# Shaping a nanobody against a Flavobacteriales phytoene/squalene synthase family protein

The target, possibly a single domain of the full protein: MKEIFDIVSYRSSEITTKLYSTSFSLGIKALDRELHKPIYAIYGFVRLADEIVDTFHNFDKETLLSKFKHDTHESIKDKISLNPILNSFQDVVNSYNIDLDLVDTF

The starting nanobody (VHH): EVQLVESGGGLVQAGGSLRLSCVASGITLDDMLNAWYRQPPGNERDWVATIIAFVTLYADSVKGRFTVSRDNAKNTLYLQMNSLEPEDTATYYCWDGEEQIWGQGTLVTVSS

Predicted complex (target, then binder):
């Protein structure tokens, strides 16, 4: 069921956040609880994008980045992604009507 | 020492606009998790807006009227408040998620 997958997606973004930054994770927990999930989703997306640009040098990062950008736009349009990080991100973008131009700036 | 200093508060008539500033020292605000909160007189501190990287989130009560932004060159967080209403009267606090610190607050009073 998609509801279970959405739960998995948000948990994956939370795990990503906690593994990459203890200080961000502590900062998020200090915010109101209703903000935790959307902020984890946003951070997980940002972190994945940064890894493509700054870390994955031994891979074809131009192809990875192009695919990442395409999949991001498709996920927002389709309101789903099989990539859990993109799935939670699209849910936040669509729920909060976040401007797609800002997404492209990344 | 890490410090956040808010400014730009004051008295404004309903329908007016005000821009709050939060200057950080001892830390860099670049791509950090930051937020604005407000505490109406005699009430608890309420969330107003959050900025994380390029994404901004807003409380329903301020959507479409308030805009949070960050100027990395000035190490400053901003809150642009438009179409102000008397219920926006509060002390506004800037918050940094990396250090989990608050500013001292700046008072905004909206008169009818």
């Amino acid at each position: 069921m998609k509801e279970i997958f959405d739960i998995v997606s948000y948990r994956s973004s939370e795990i990503t956040t906690k593994l990459y930054s203890t200080s961000f994770s502590l900062g998020i927990k200090a915010l109101d609880r209703e903000l935790h999930k959307p902020i984890y989703a946003i951070y997980g997306f940002v972190r994945l994008a940064d890894e493509i640009v700054d870390t994955f040098h031994n891979f074809d990062k131009e192809t990875l980045l192009s695919k990442f950008k395409h999949d991001t736009h498709e996920s927002i349009k389709d309101k789903i992604s099989l990539n859990p990080i993109l799935n939670s991100f699209q849910d936040v973008v669509n729920s909060y009507n976040i401007d797609l131009d800002l997404v492209d700036t990344f | 020492e890490v410090q956040l200093v808010e400014s730009g508060g004051g008295l404004v008539q309903a329908g007016g606009s005000l821009r709050l500033s939060c200057v950080a020292s001892g830390i860099t605000l670049d791509d950090m998790l930051n937020a604005w909160y407000r505490q109406p007189p005699g009430n608890e501190r309420d969330w107003v807006a959050t900025i994380i990287a390029f994404v901004t989130l807003y409380a329903d009560s301020v959507k479409g009227r308030f805009t949070v932004s960050r100027d990395n060159a000035k190490n400053t967080l901003y809150l642009q408040m438009n179409s102000l209403e008397p219920e926006d009267t509060a002390t506004y606090y800037c918050w940094d998620g990396e250090e989990q610190i608050w500013g001292q607050g700046t008072l905004v009073t909206v008169s009818s």

The site is a mostly helical, hydrophobic surface. The binder's CDR2 lies against target residues including I42, F45, F89, Y96 and I98, while CDR1, CDR3 and part of the framework cover the target's stretch from S23 to I39. Numbering is sequential along each chain, with no antibody scheme. All structures and binding effects here are computed, and none is measured.

## The end of CDR2, with CDR1 and CDR3

Round 1 is L57->Q, and as a result much of the predicted affinity is lost. Binder L57, in CDR2, rests against the target's Y96, whereas the glutamine variant has no reliable bound pose. Glutamine is similar in size but ends in an amide, probably a poor substitute for hydrocarbon beside that ring.

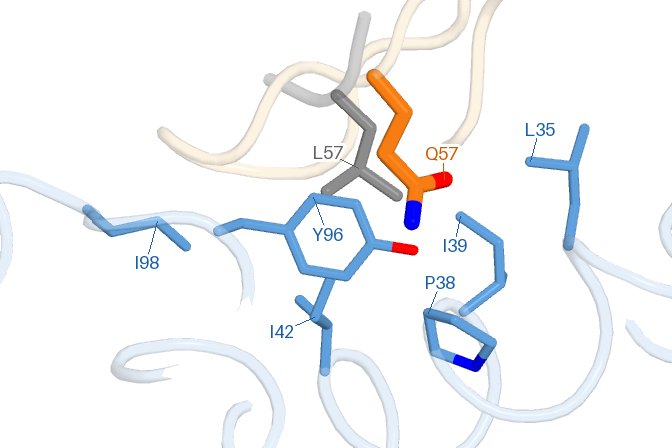
L57->Q near target Y96 and I98, with the old side chain gray, the new one orange and target residues blue. These views use one predicted model apiece and draw its polar contacts as dashes; the discussion ignores those that don't recur across predictions.

Round 2 pairs M32->V with A35->W in CDR1, and the change hurts predicted binding. Binder M32 only grazes target F24, as binder A35 does target L31. The variant cannot be placed with confidence. Tryptophan may be too bulky for alanine's space, but either swap could be responsible.

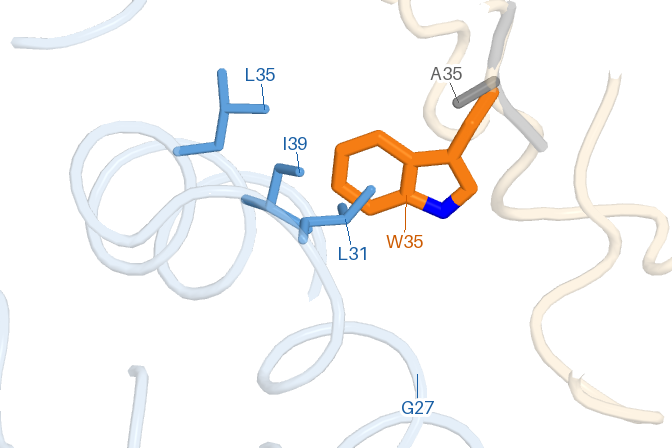
A35->W, laid onto the earlier design's pose, with target G27, L31, L35 and I39.

In round 3, under L33->F and Q100->K, modelled binding is impaired. L33 of CDR1 nestles among target F24, I28, L31 and I39, and Q100 of CDR3 lies over target L26 and G27. With no dependable pose for the variant, crowding by the ring and trouble from the new charge are both guesses.

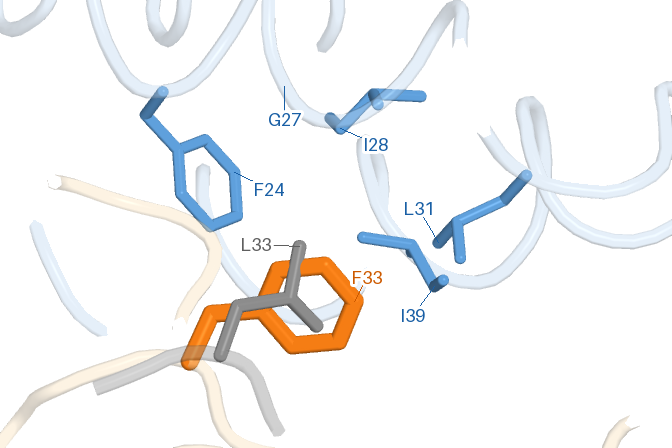
L33->F among target F24, I28, L31 and I39.

Round 4 tries L57->S, and predicted affinity moves sharply downward. No convincing complex emerges. Serine is short and polar, so it likely cannot cover target Y96 as leucine does.

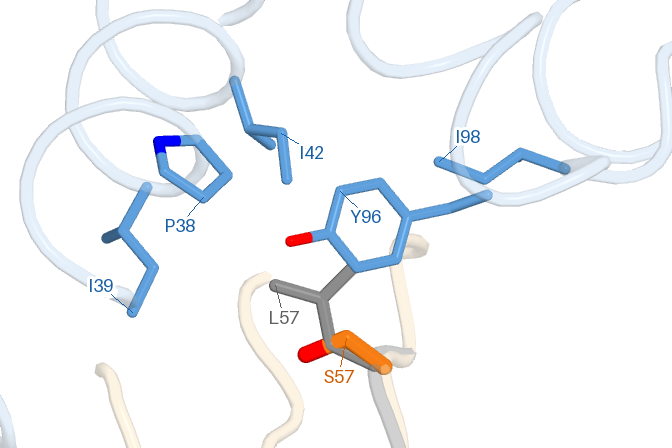
L57->S, laid onto the earlier design's pose, near target I42, Y96 and I98.

Round 5 brings L57->N, resulting in a large loss of computed affinity. The pose is again uncertain. Asparagine roughly copies leucine's shape, so together with glutamine and serine it suggests that the contact with target Y96 depends on nonpolar character.

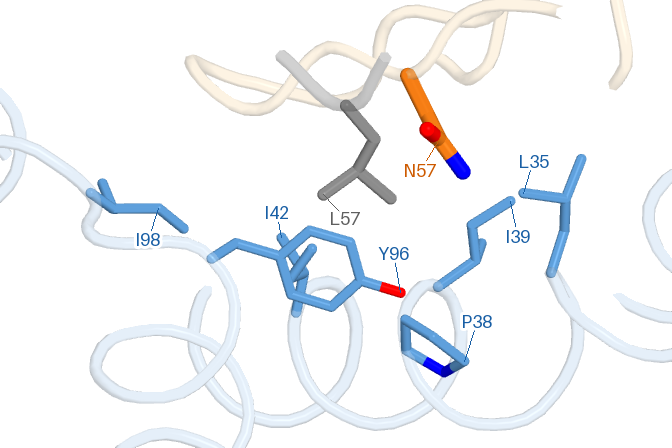
L57->N beside target I42, Y96 and I98.

## The middle of CDR2

In round 6, the I52->P change is about neutral for predicted binding. Binder I52 touches target F24, I42 and Y43, while proline touches I39 and I42. Small shifts elsewhere may cancel: binder Q100, for example, gains a hydrogen bond to the target's L26 backbone, and binder E98 loses one to target S23. The starting design remains the running best.

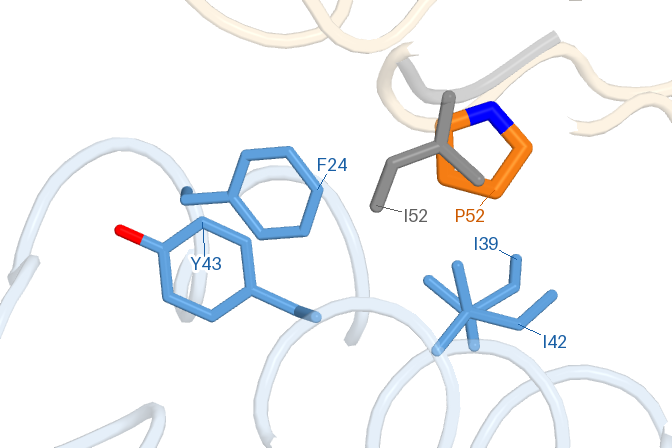
I52->P with target F24, I39, I42 and Y43.

Under round 7's F54->Y, modelled binding is improved. Binder F54 reaches target F45, F89, L102, V103 and F106, whereas tyrosine settles against T105 and F106. Its hydroxyl may favor a more exposed position, though these contacts alone do not explain the gain. Elsewhere, binder L33 picks up target G27 and binder L57 picks up target I98, while the contact with target Y43 and the hydrogen bond to target S23 go. Y54 is carried forward.

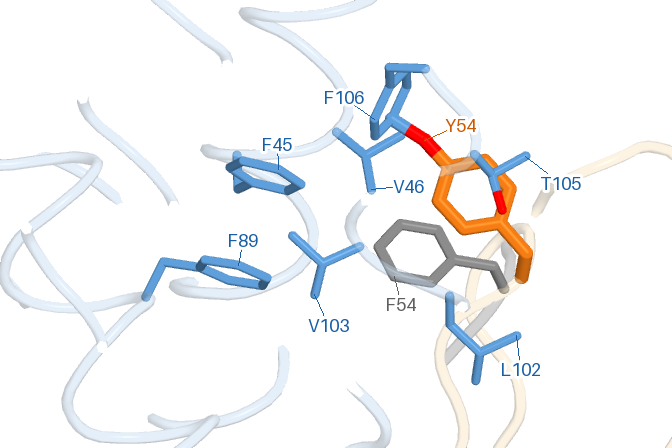
F54->Y with target F45, F89, L102, T105 and F106.

With V55->I in round 8, predicted affinity moves upward. Valine contacts target I42 and I98, and isoleucine keeps both while reaching F45 and F89. The extra carbon plausibly fills hydrophobic space beside the rings that binder position 54 no longer touches. I55 joins the running best.

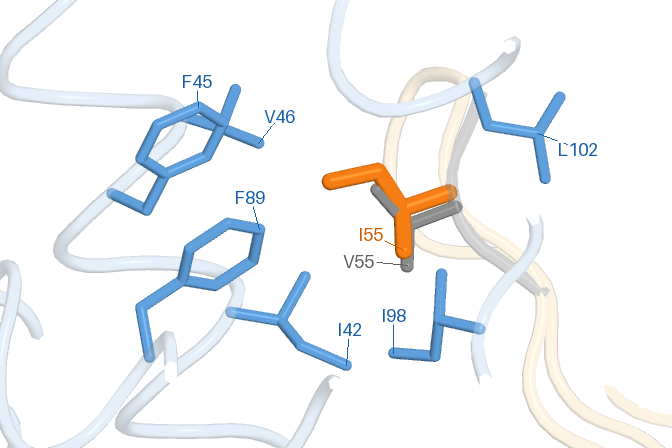
V55->I among target I42, F45, F89 and I98.

Round 9 combines I52->T and I55->L, at a heavy cost in computed affinity. In the running best, I52 meets target F24, I39 and I42, and I55 sits against the F45 and F89 rings. The variant has no trustworthy pose. One swap adds polarity and the other moves a branch point, and this round cannot separate them.

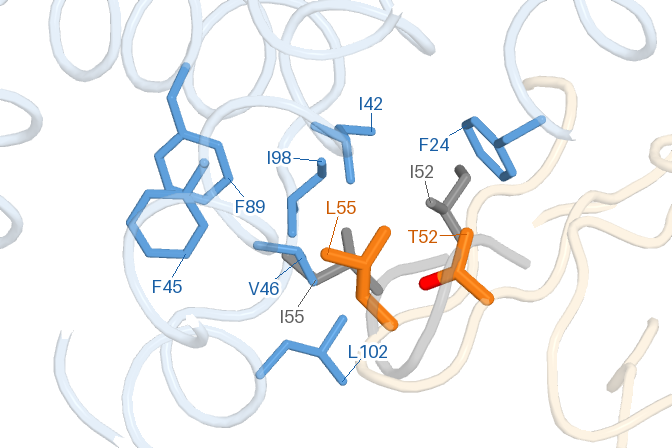
I52->T and I55->L with target F24, I42, F45, F89 and I98.

Round 10 takes I52->T alone, and it badly hurts predicted binding. Again the complex is uncertain, possibly because a hydroxyl is costly to bury against target F24, I39 and I42. This swap is enough to account for round 9, leaving the effect of leucine at 55 unknown.

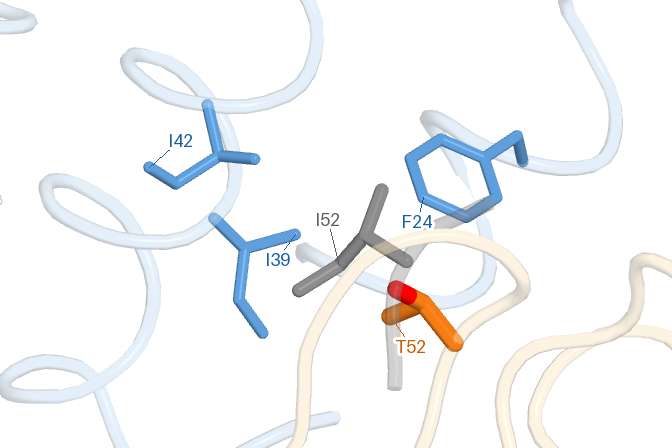
I52->T facing target F24, I39 and I42.

## Around the target's F24 and I39

In round 11, modelled binding under L33->T is severely impaired. Leucine spans target F24, G27, I28, L31 and I39, but threonine keeps only F24, and binder I52 loses its own contact with that ring. New contacts elsewhere, including a hydrogen bond from binder E98 to target S23, apparently cannot replace a well-filled hydrophobic patch.

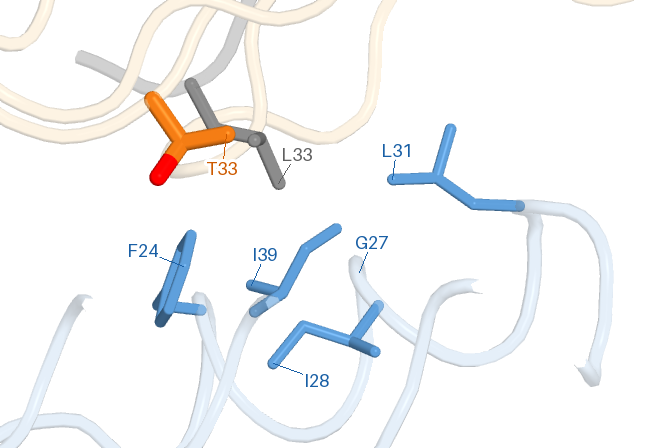
L33->T with target F24, G27, I28, L31 and I39.

Round 12 makes T50->D in CDR2 and E98->D in CDR3, and expected affinity drops steeply. Binder T50 skims target I39, and D50 skims both L35 and I39. Binder D98 turns a marginal contact with target S23 into a hydrogen bond, while binder L33 loses target G27. A carboxylate beside nonpolar side chains is the likelier culprit, although neither swap is tested alone.

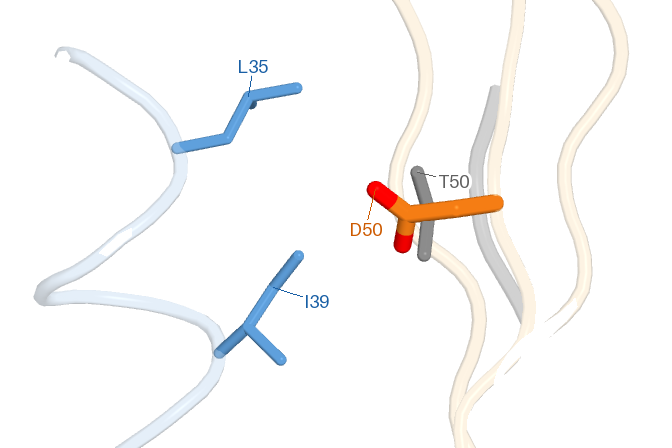
T50->D next to target L35 and I39.

As a result of round 13's I52->V and E98->G, predicted affinity is gained. Valine keeps isoleucine's contacts with target F24, I39 and I42, and glycine gives up the faint touch on target S23. Binder M32 now meets target Y43, and binder W95 meets target A30. The credit cannot be divided, and both swaps enter the running best. Valine is nearly threonine's shape, which supports polarity as the problem in round 10.

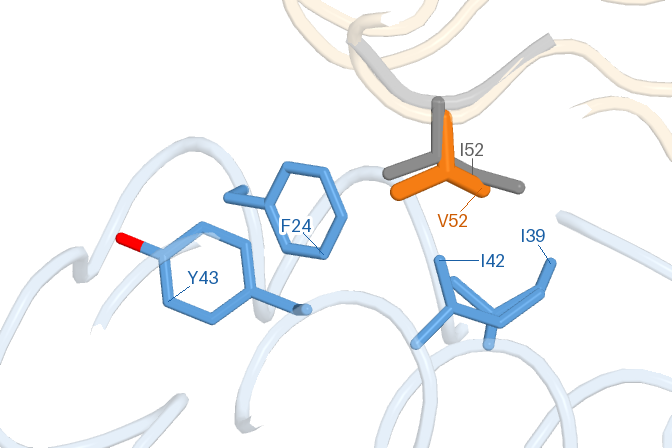
I52->V with target F24, I39, I42 and Y43.

## CDR2 along the target's I42 helix

Round 14's change, I55->D with T56->L, greatly hurts computed binding. In the running best, I55 lies against target I42, I98 and L102, and T56 also touches that leucine. No reliable pose is found for the variant. Burying a charge in this greasy patch is probably expensive, though the larger residue at 56 may contribute.

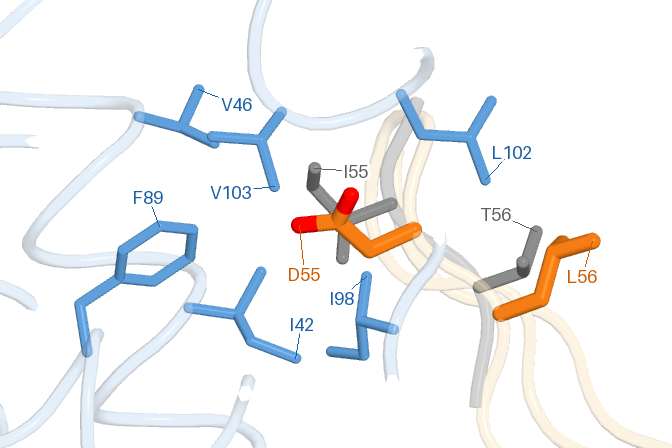
I55->D and T56->L near target I42, F89, I98 and L102.

Under V52->F and Q100->F in round 15, predicted binding is strongly impaired. Binder V52 fits against target F24, I39 and I42, and binder Q100 against target L26 and G27. Either new ring might be too large, but there is no credible complex to check that against.

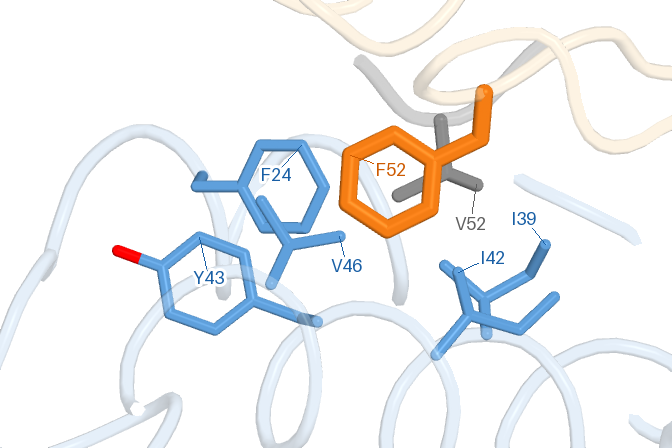
V52->F among target F24, I39, I42, Y43 and V46.

Round 16 pairs A53->V with L57->I, and modelled affinity rises. Alanine reaches only target V46, while valine adds F24 and Y43. Isoleucine at 57 keeps leucine's contacts with target I42, Y96 and I98. Binder V52 gains target Y43, and binder I55 regains target F45 and F89. In exchange, binder M32 leaves target F24 and Y43, and framework Y37 loses a hydrogen bond to the target's D32 backbone. Fuller CDR2 packing is a reasonable explanation, with neither swap isolated. Both are kept.

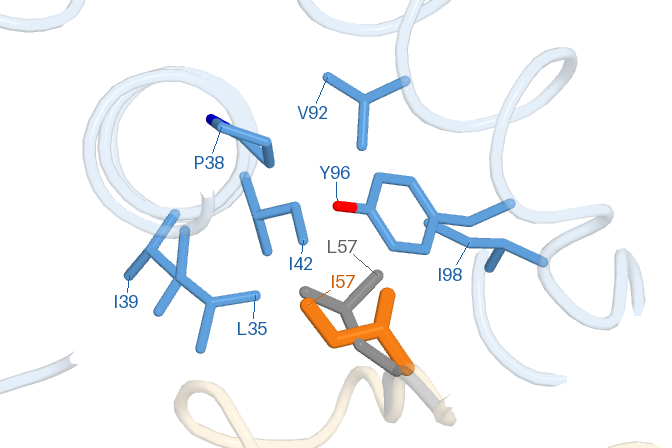
L57->I with target I42, Y96 and I98.

## The whole interface

The best design overall comes from round 16 and carries I52->V, A53->V, F54->Y, V55->I, L57->I and E98->G. It is predicted to bind far better than the start, and its interface is modelled with confidence.

Its sequence: EVQLVESGGGLVQAGGSLRLSCVASGITLDDMLNAWYRQPPGNERDWVATIVVYITIYADSVKGRFTVSRDNAKNTLYLQMNSLEPEDTATYYCWDGGEQIWGQGTLVTVSS

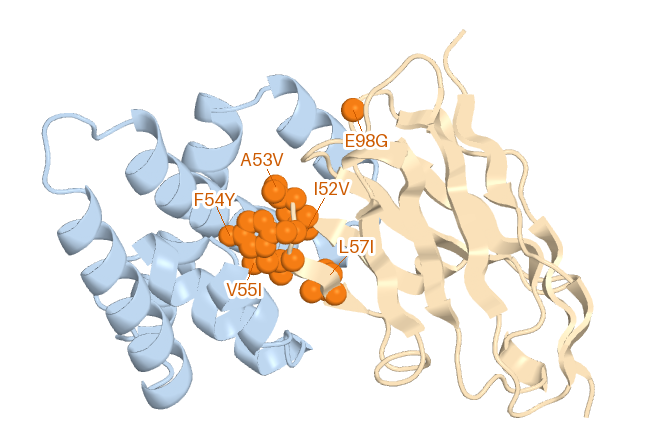
The final complex, with the target pale blue, the binder pale orange and side chains that differ from the start as orange spheres.

The predictions favor a binder that covers these helices with small to medium aliphatic side chains. That means leucine at 33 against target F24, I28, L31 and I39, valines at 52 and 53 around target F24 and Y43, isoleucine at 55 reaching target F45 and F89, and leucine or isoleucine at 57 on target Y96. At 54, tyrosine is preferred to phenylalanine. Around this core, binder Y37, W47 and W95 cover target L31 and L35, and binder K63 hydrogen-bonds to the target's backbone at Y96 and N97, though none of those positions is varied. A hydrogen bond to target S23 appears dispensable.

The clearest things to avoid are polar side chains like those tried at binder positions 33, 52 and 57. On the weaker evidence of paired swaps, the predictions also disfavor aspartate at 50 or 55 and large aromatic rings at 33, 35 or 52.